# Antibody Fv substitutions at the Piwi-like protein 1 PAZ domain

The target was the PAZ domain of human Piwi-like protein 1.

Target sequence (residues unprefixed): TVLDFMFNFYHQTEEHKFQEQVSKELIGLVVLTKYNNKTYRVDDIDWDQNPKSTFKKADGSEVSFLEYYRKQYNQEITDLKQPVLVSQPKRRRGPGGTLPGPAMLIPELCYLTG

Starting Fv (heavy chain H: and light chain L:, each numbered sequentially): VH: QVQLVQSGAEVKKPGSSVKVSCKASGYTSIYSVVSWVRQAPGQGLEWMGRIIPVRGTTNYAQKFQGRVTITADKSTSTAYMELSSLRSEDTAVYYCAREPLWHPRGGSKEYWGQGTTVTVSS VL: QSVLTQPPSASGTPGQRVTISCSGSSSDFGYADVNWYQQLPGTAPKLLIYDDDERYRGVPDRFSGSKSGTSASLAISGLQSEDEADYYCAAGIHSLRIWVFGGGIKLTVL

Predicted starting complex, target first:
């Protein structure tokens, strides 16, 4: 998983350089989500979010990533401290001209495609 | 080893502002959180706010919203806490603390400064 | 209304096991990260337990943390005179991105 890659990289990297260096390795890569087999390009790593972080659903309710993946995909996230991957939508002009929001991905649930 | 060194003690009049600095030495990362905590004489610890220097993101406790400003200078590994409209009840020791944004489970490292005494009196 | 409640004091004798509690007043506490701190007079707080139950480096294994529902506990087994200190719980509230300290508890070793 992407999480396994991050742990291996952490143990082989000077601690104070880890986030910068692992970002250089992951940003720009394409990952595959194991629960729906979709691919996403990693555009950023949000180190201030983790699976216990909450977000608002379209109906205005708040849910954590942990709860969302359990209910929507029957996936149990085990590492509650991992950061969140950010994948920006590709720029395109649809009928309404509106871009979708970024996808937020959990490293534990993603495979590297390389 | 990381060591946090704070600026020296200050005596201030009511209505003024104070700005306390917190400089990190040793191997540090801009992917960290710097928090500010105070403790009035004989009282408990009170969390004031934090900054994530890499992006400048701040969050403040509701009690201090509007009076506290936390900033960071990435080039000098220094964070600052400024508290305005001082009152006698702001007399306290002010601490900074620094931790990494992320670590593997069991790998936490948290560093505290020595504290800065701020006395507010007329 | 995010308040952490701790009893104001506790005591024990050397060798005894003592448990120090911390209770949250809001539903956010169940998802919060809980840390425990020890503070000796005139010094900065020292982290003992983080992420509810992880012992910080260098902390003796007679210190342990746990969390259930709206309550968290710090247990100290084999109590020693050097354990006489103030103890604070702190909760990291994910939805607000803030921390809150409990009022602290003075532990006296008789």
């Amino acid at each position: 998983t992407v999480l396994d890659f991050m742990f291996n990289f952490y143990h082989q990297t000077e601690e104070h350089k880890f986030q910068e260096q692992v970002s250089k390795e992951l940003i720009g890569l394409v990952v595959l989500t194991k629960y729906n087999n979709k691919t996403y390009r990693v555009d950023d790593i949000d180190w201030d979010q983790n699976p216990k972080s909450t977000f608002k659903k379209a109906d205005g309710s708040e849910v954590s990533f942990l709860e969302y993946y359990r209910k929507q995909y029957n996936q149990e996230i085990t590492d509650l401290k991992q950061p969140v991957l950010v994948s920006q939508p590709k720029r395109r002009r649809g009928p309404g001209g509106t871009l979708p929001g970024p996808a937020m991905l959990i490293p534990e649930l993603c495979y590297l495609t390389g | 080893q990381v060591q946090l060194v704070q600026s020296g003690a200050e005596v201030k009049k009511p209505g003024s502002s104070v700005k306390v600095s917190c400089k990190a030495s040793g191997y540090t990362s801009i992917y960290s959180v710097v928090s500010w905590v105070r403790q009035a004489p004989g009282q408990g610890l009170e969390w004031m706010g934090r900054i994530i220097p890499v992006r400048g993101t701040t969050n403040y406790a509701q009690k201090f919203q509007g009076r506290v400003t936390i900033t960071a200078d990435k080039s000098t590994s220094t964070a600052y806490m400024e508290l305005s409209s001082l009152r006698s009840e702001d007399t306290a020791v002010y601490y900074c603390a620094r931790e990494p944004l992320w670590h593997p489970r069991g790998g936490s490292k948290e560093y505290w400064g020595q504290g800065t005494t701020v006395t507010v009196s007329s | 209304q995010s308040v952490l409640t701790q009893p104001p004091s506790a005591s024990g004798t050397p060798g005894q096991r003592v448990t120090i509690s911390c209770s949250g007043s809001s539903s956010d506490f169940g998802y919060a990260d809980v840390n425990w701190y020890q503070q000796l007079p005139g010094t900065a707080p020292k982290l003992l337990i983080y992420d509810d139950d992880e012992r910080y480096r260098g902390v003796p294994d007679r210190f342990s943390g746990s969390k259930s529902g709206t309550s968290a506990s710090l247990a100290i087994s084999g109590l020693q005179s050097e354990d006489e200190a103030d103890y604070y719980c702190a909760a990291g509230i994910h939805s607000l991105r803030i921390w809150v300290f409990g009022g602290g508890i003075k532990l006296t070793v008789l």

All structures and outcomes were inferred from a model's predictions rather than measured.

## Loops around Glu15, His16 and Lys81

The first variant combined H:Thr28 to Val in CDR-H1 with H:His103 to Tyr and H:Lys109 to Glu in CDR-H3. It ranked worse than the starting design, which remained the reference. H:Val28 lost a marginal contact with His16, and H:Tyr103 only grazed Lys81. H:Lys109 had formed a salt bridge with Glu15, whereas Glu put two negative charges side by side. That repulsion was a plausible cause, although it was not isolated.

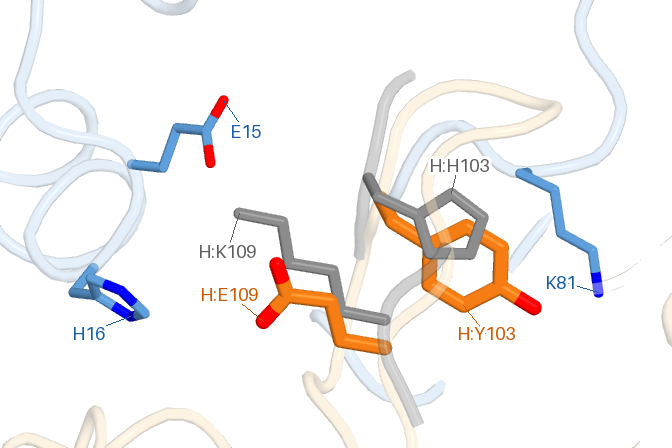
H:Lys109 to Glu and H:His103 to Tyr near Glu15, His16 and Lys81, with old side chains gray, new ones orange and target residues blue. Here and below, any dashes link polar atoms that lie close in one sampled model; a bond that most other predictions lack is treated as absent in the text.

Combining H:Thr28 to Ile, L:Gly30 to Glu in CDR-L1 and L:Gly92 to Glu in CDR-L3 made binding less likely, by the model. H:Ile28 brushed His16 as Thr had, and neither light-chain position held a steady target contact before or after. Elsewhere, packing against Glu15 and His16 diminished. Replacing flexible glycines may have shifted the loops, but no single substitution could be blamed.

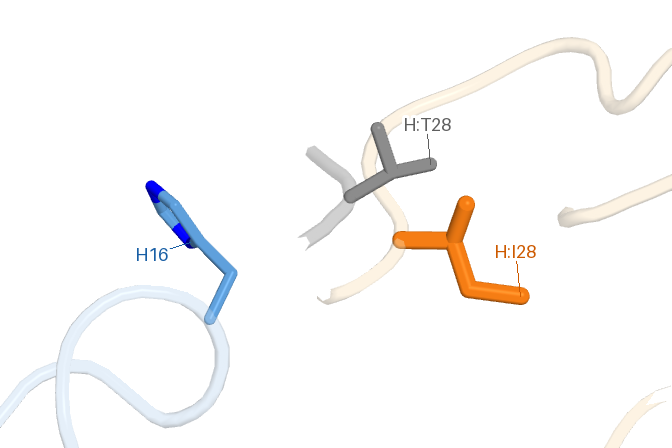
H:Thr28 to Ile beside His16.

On its own, H:His103 to Tyr ranked about level with the reference and was not kept. His had made no lasting contact, while the longer Tyr packed against Lys81 and hydrogen-bonded to it. These additions brought no clear benefit, and H:Ser29 lost its packing against His16.

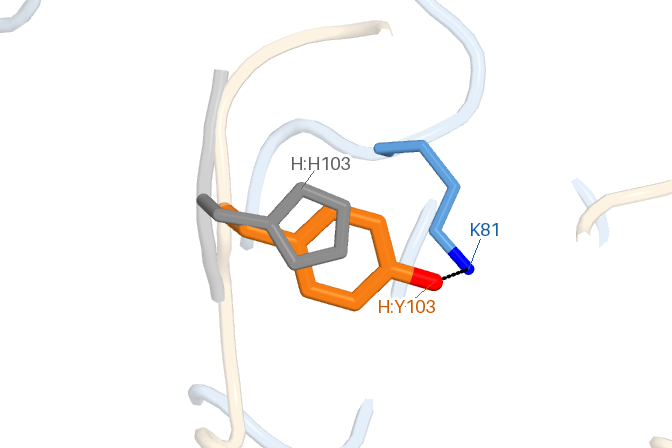
H:His103 to Tyr beside Lys81.

## The light chain at Lys52 and Lys81

L:Tyr31 to Leu, in CDR-L1, ranked better and became the reference. Tyr had only skimmed Lys52 and Glu67, whereas Leu packed against Lys52 and made a backbone hydrogen bond to it. The smaller aliphatic side chain probably let the loop settle against the lysine, whose long carbon chain offers a nonpolar surface.

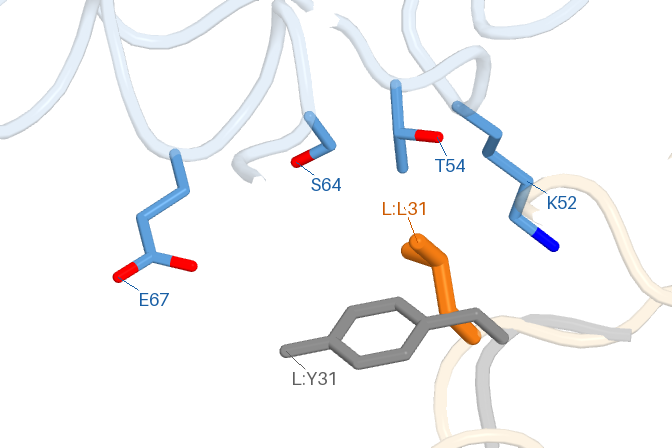
L:Tyr31 to Leu with Lys52, Thr54, Ser64 and Glu67.

L:Asp51 to Glu, in CDR-L2, left the ranking essentially unchanged and was not carried forward. Both acids packed against Lys81 and formed a salt bridge with it, suggesting that this pairing tolerated an extra methylene group.

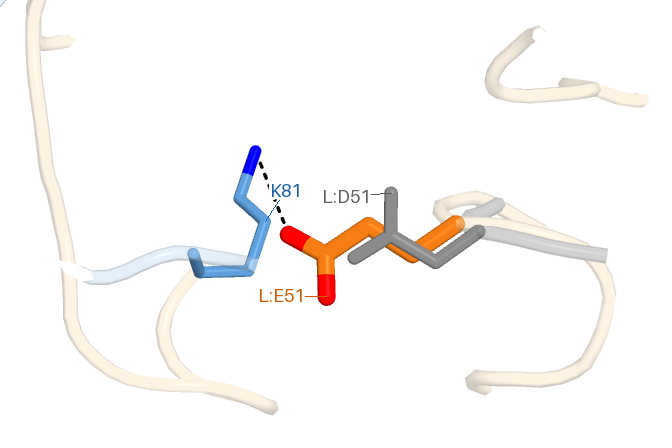
L:Asp51 to Glu beside Lys81.

## The Gln19 helix and the charged contacts

With H:Tyr31 to Gln in CDR-H1, the Fv was about as likely to bind, by the model, and Tyr stayed. The ring had rested against Gln19, Glu20 and Trp47. Gln kept the Gln19 and Trp47 packing and added a backbone hydrogen bond to Gln19, while H:Ile30 took over the Glu20 contact. The gains apparently offset the loss of the ring.

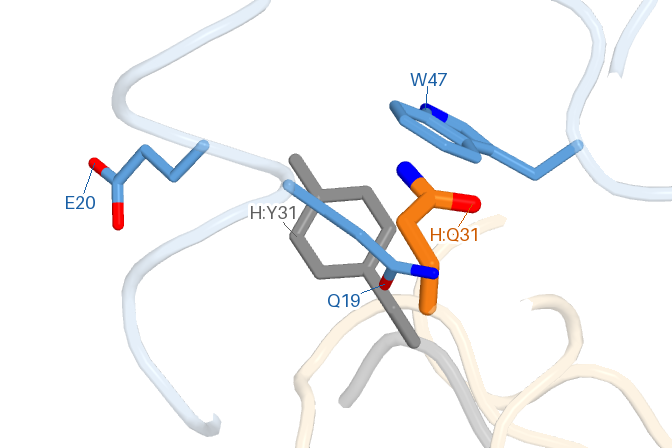
H:Tyr31 to Gln with Gln19, Glu20 and Trp47.

A variant carrying H:Tyr27 to Phe in CDR-H1, H:Arg50 to Lys in CDR-H2 and L:Asp33 to Glu in CDR-L1 ranked worse. H:Phe27 preserved the packing against His16, but H:Lys50 scarcely reached Asp48, with which Arg had formed a salt bridge. L:Glu33 kept the bridge to Lys81, lost the one to Lys52 and hydrogen-bonded to Asn50. Conserving charge thus did not conserve the ion pairs, and either loss may have contributed.

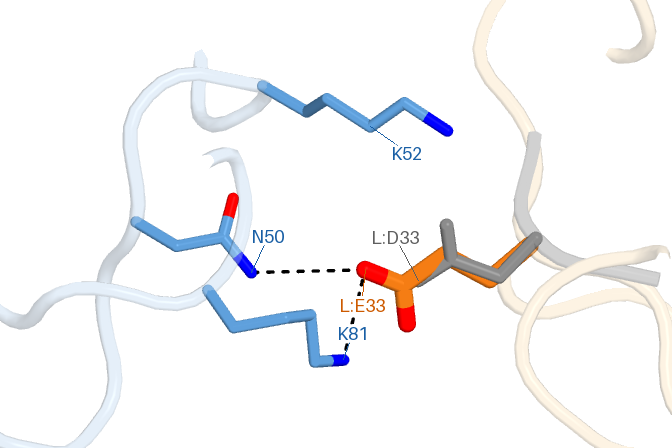
L:Asp33 to Glu with Asn50, Lys52 and Lys81.

The model judged H:Lys109 to Ile less likely to bind than the reference. Ile still packed against Glu15 but could not form the salt bridge. Together with the earlier variant containing Glu here, this pointed to a preference for positive charge opposite Glu15.

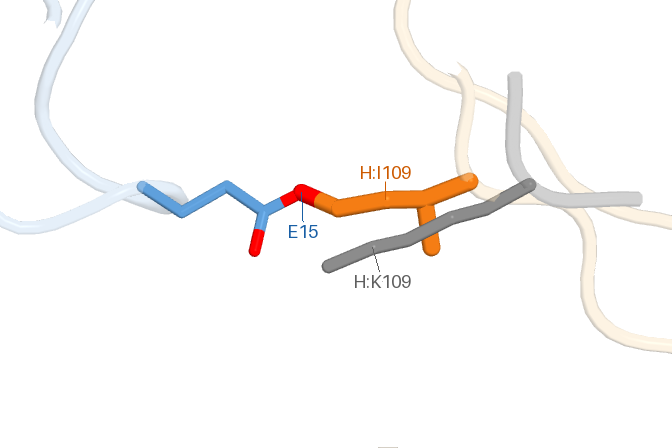
H:Lys109 to Ile beside Glu15.

L:Asp33 to Trp ranked worse. Salt bridges to Lys52 and Lys81 gave way to packing against both lysines and Leu80, and L:His94 lost its packing against Lys52. Although L:Asp52 picked up a bridge to Lys52, a small acid appeared to suit this basic patch better than a bulky ring.

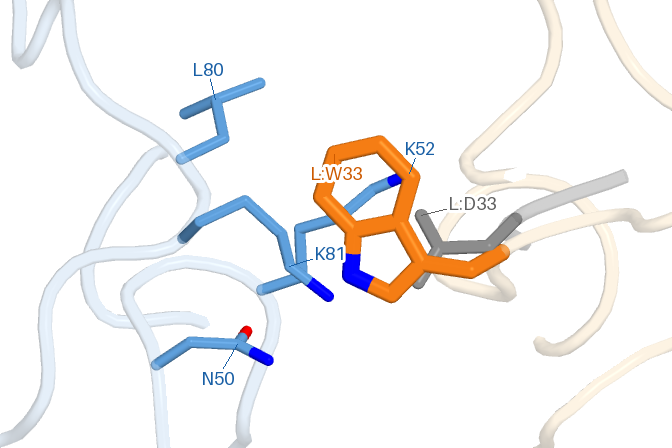
L:Asp33 to Trp with Asn50, Lys52, Leu80 and Lys81.

## The light chain along the Asp48 loop

L:Leu31 to Lys was combined with L:His94 to Phe and L:Ser95 to Arg, both in CDR-L3, and the variant ranked far worse. L:Lys31 retained the backbone hydrogen bond to Lys52 but traded its packing there for a salt bridge with Glu67. L:Phe94 spread across Asp48, Gln49, Asn50, Lys52 and Ser53, where His had packed only against Lys52. L:Arg95 formed a salt bridge with Glu62, which Ser had merely grazed. These mostly richer contacts did not explain so large a drop, although added positive charge near Lys52 may have played a part.

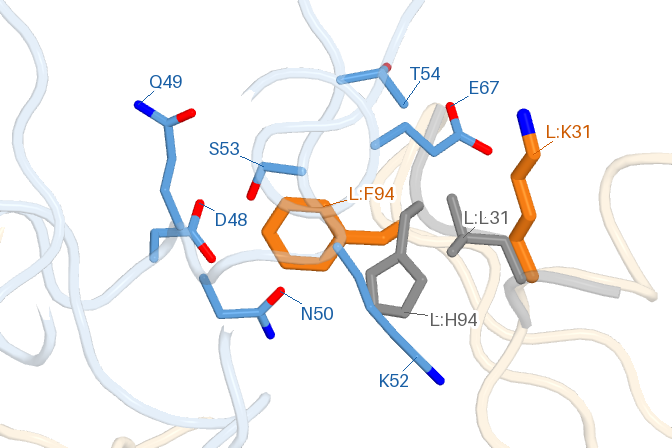
L:His94 to Phe and L:Leu31 to Lys with Asp48, Gln49, Asn50, Lys52, Ser53, Thr54 and Glu67.

L:Arg97 to Leu, in CDR-L3, lowered the modelled likelihood of binding. Arg had formed a salt bridge with Asp48, and the shorter, uncharged Leu found no stable partner on the target. Loss of that ion pair was the simplest explanation.

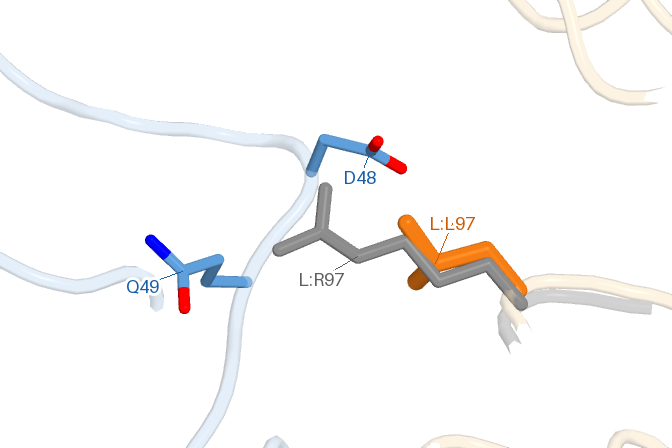
L:Arg97 to Leu with Asp48 and Gln49.

## Loops facing His16, Tyr10, Asp48 and Lys81

H:Thr28 to Gln made no appreciable difference to the ranking and was not retained. Like Thr, Gln touched His16 only lightly, consistent with a peripheral position where none of the side chains tried gained a firm contact.

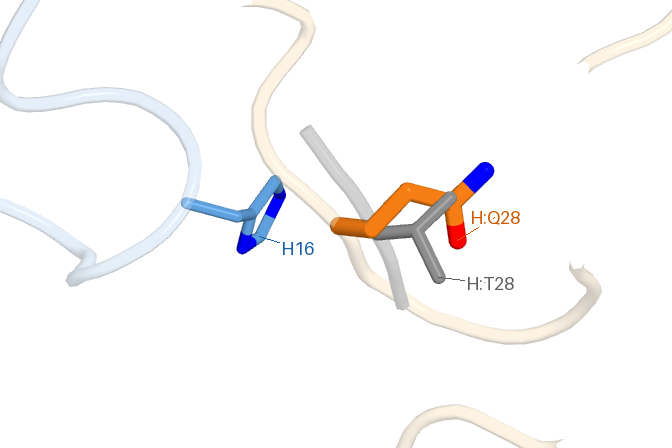
H:Thr28 to Gln beside His16.

The CDR-H3 variant H:Pro104 to Asn ranked worse. Asn packed against Tyr10 as Pro had, but nearby H:Trp102 lost its packing against Phe7, Gln82 and Pro83. Proline restricts the backbone and may have held the loop in a shape that seated the tryptophan.

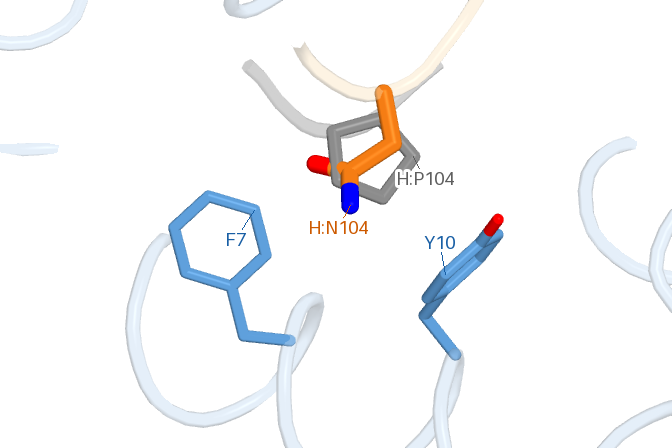
H:Pro104 to Asn with Phe7 and Tyr10.

H:Ile52 to Val, in CDR-H2, was more likely to bind, by the model, and joined L:Leu31 in the reference. Ile had packed against Asp48, whereas the shorter Val hardly touched it. Less nonpolar bulk may have suited a carboxylate already paired with H:Arg50 and L:Arg97, but the contacts alone did not account for the gain.

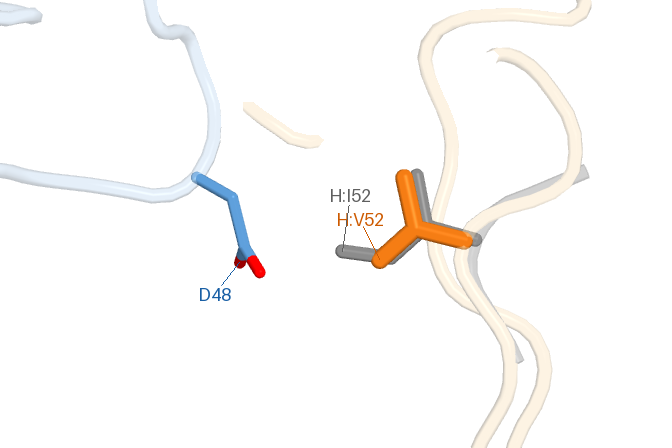
H:Ile52 to Val beside Asp48.

Together, H:His103 to Tyr, H:Ser108 to Gly in CDR-H3 and L:Gly30 to Glu ranked slightly better, and all were kept. H:Tyr103 turned a glancing contact with Lys81 into packing and a hydrogen bond. The other two positions had no steady target contact before or after, while framework residue L:Lys67 no longer lay close to the like-charged Lys52. Tyr alone had been neutral in the starting design, and L:Glu30 had appeared in a variant that ranked worse, so the small gain could be assigned only to the combination.

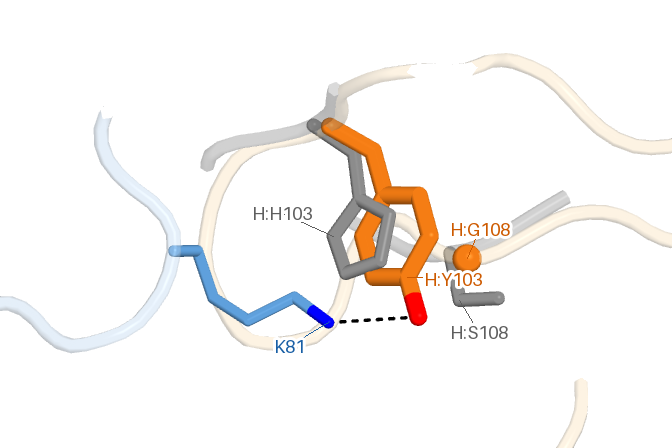
H:His103 to Tyr and H:Ser108 to Gly, shown with Lys81.

## The whole interface

The best design carried H:Ile52 to Val, H:His103 to Tyr, H:Ser108 to Gly, L:Gly30 to Glu and L:Tyr31 to Leu. It ranked far better than the starting Fv, and its interface was predicted with confidence.

Final Fv: VH: QVQLVQSGAEVKKPGSSVKVSCKASGYTSIYSVVSWVRQAPGQGLEWMGRIVPVRGTTNYAQKFQGRVTITADKSTSTAYMELSSLRSEDTAVYYCAREPLWYPRGGGKEYWGQGTTVTVSS VL: QSVLTQPPSASGTPGQRVTISCSGSSSDFELADVNWYQQLPGTAPKLLIYDDDERYRGVPDRFSGSKSGTSASLAISGLQSEDEADYYCAAGIHSLRIWVFGGGIKLTVL

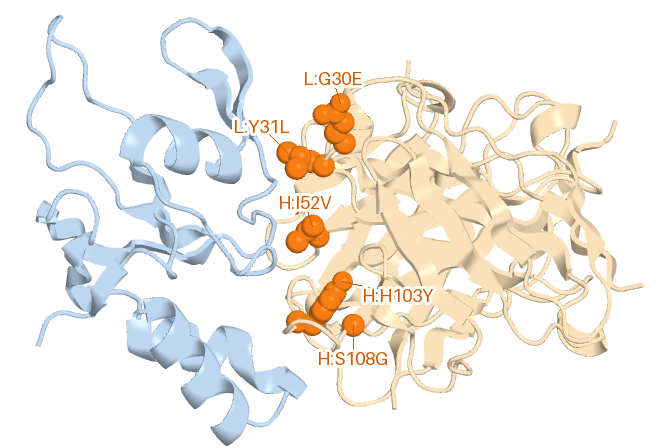
The final complex, with the target pale blue, the binder pale orange and side chains that differ from the start as orange spheres.

The predictions favored an aromatic center surrounded by matched charges. H:Trp102 lay against Tyr10, Phe18, Trp47 and Gln82, with H:Leu101 and H:Tyr31 also covering Trp47. H:Trp102 and H:Leu101 were never substituted, so their importance was inferred from contacts. Rigid Pro was preferred to Asn at H:104, while H:31 accepted either Tyr or Gln.

Around that center, the model favored basic side chains opposite the target's acids: H:Lys109 at Glu15, and L:Arg97 and probably H:Arg50 at Asp48. H:Arg55 paired with Asp44 but went untested. Opposite Lys52 and Lys81, the preferred designs had Asp at L:33, with either Asp or Glu tolerated at L:51. Smaller aliphatic residues, Leu at L:31 and Val at H:52, gave the only gains traced to single substitutions.

The predictions argued against trading salt bridges for hydrophobic packing, placing an acid opposite Glu15, or loosening the loop near H:Trp102. Additional contacts alone did not reliably make a design rank better.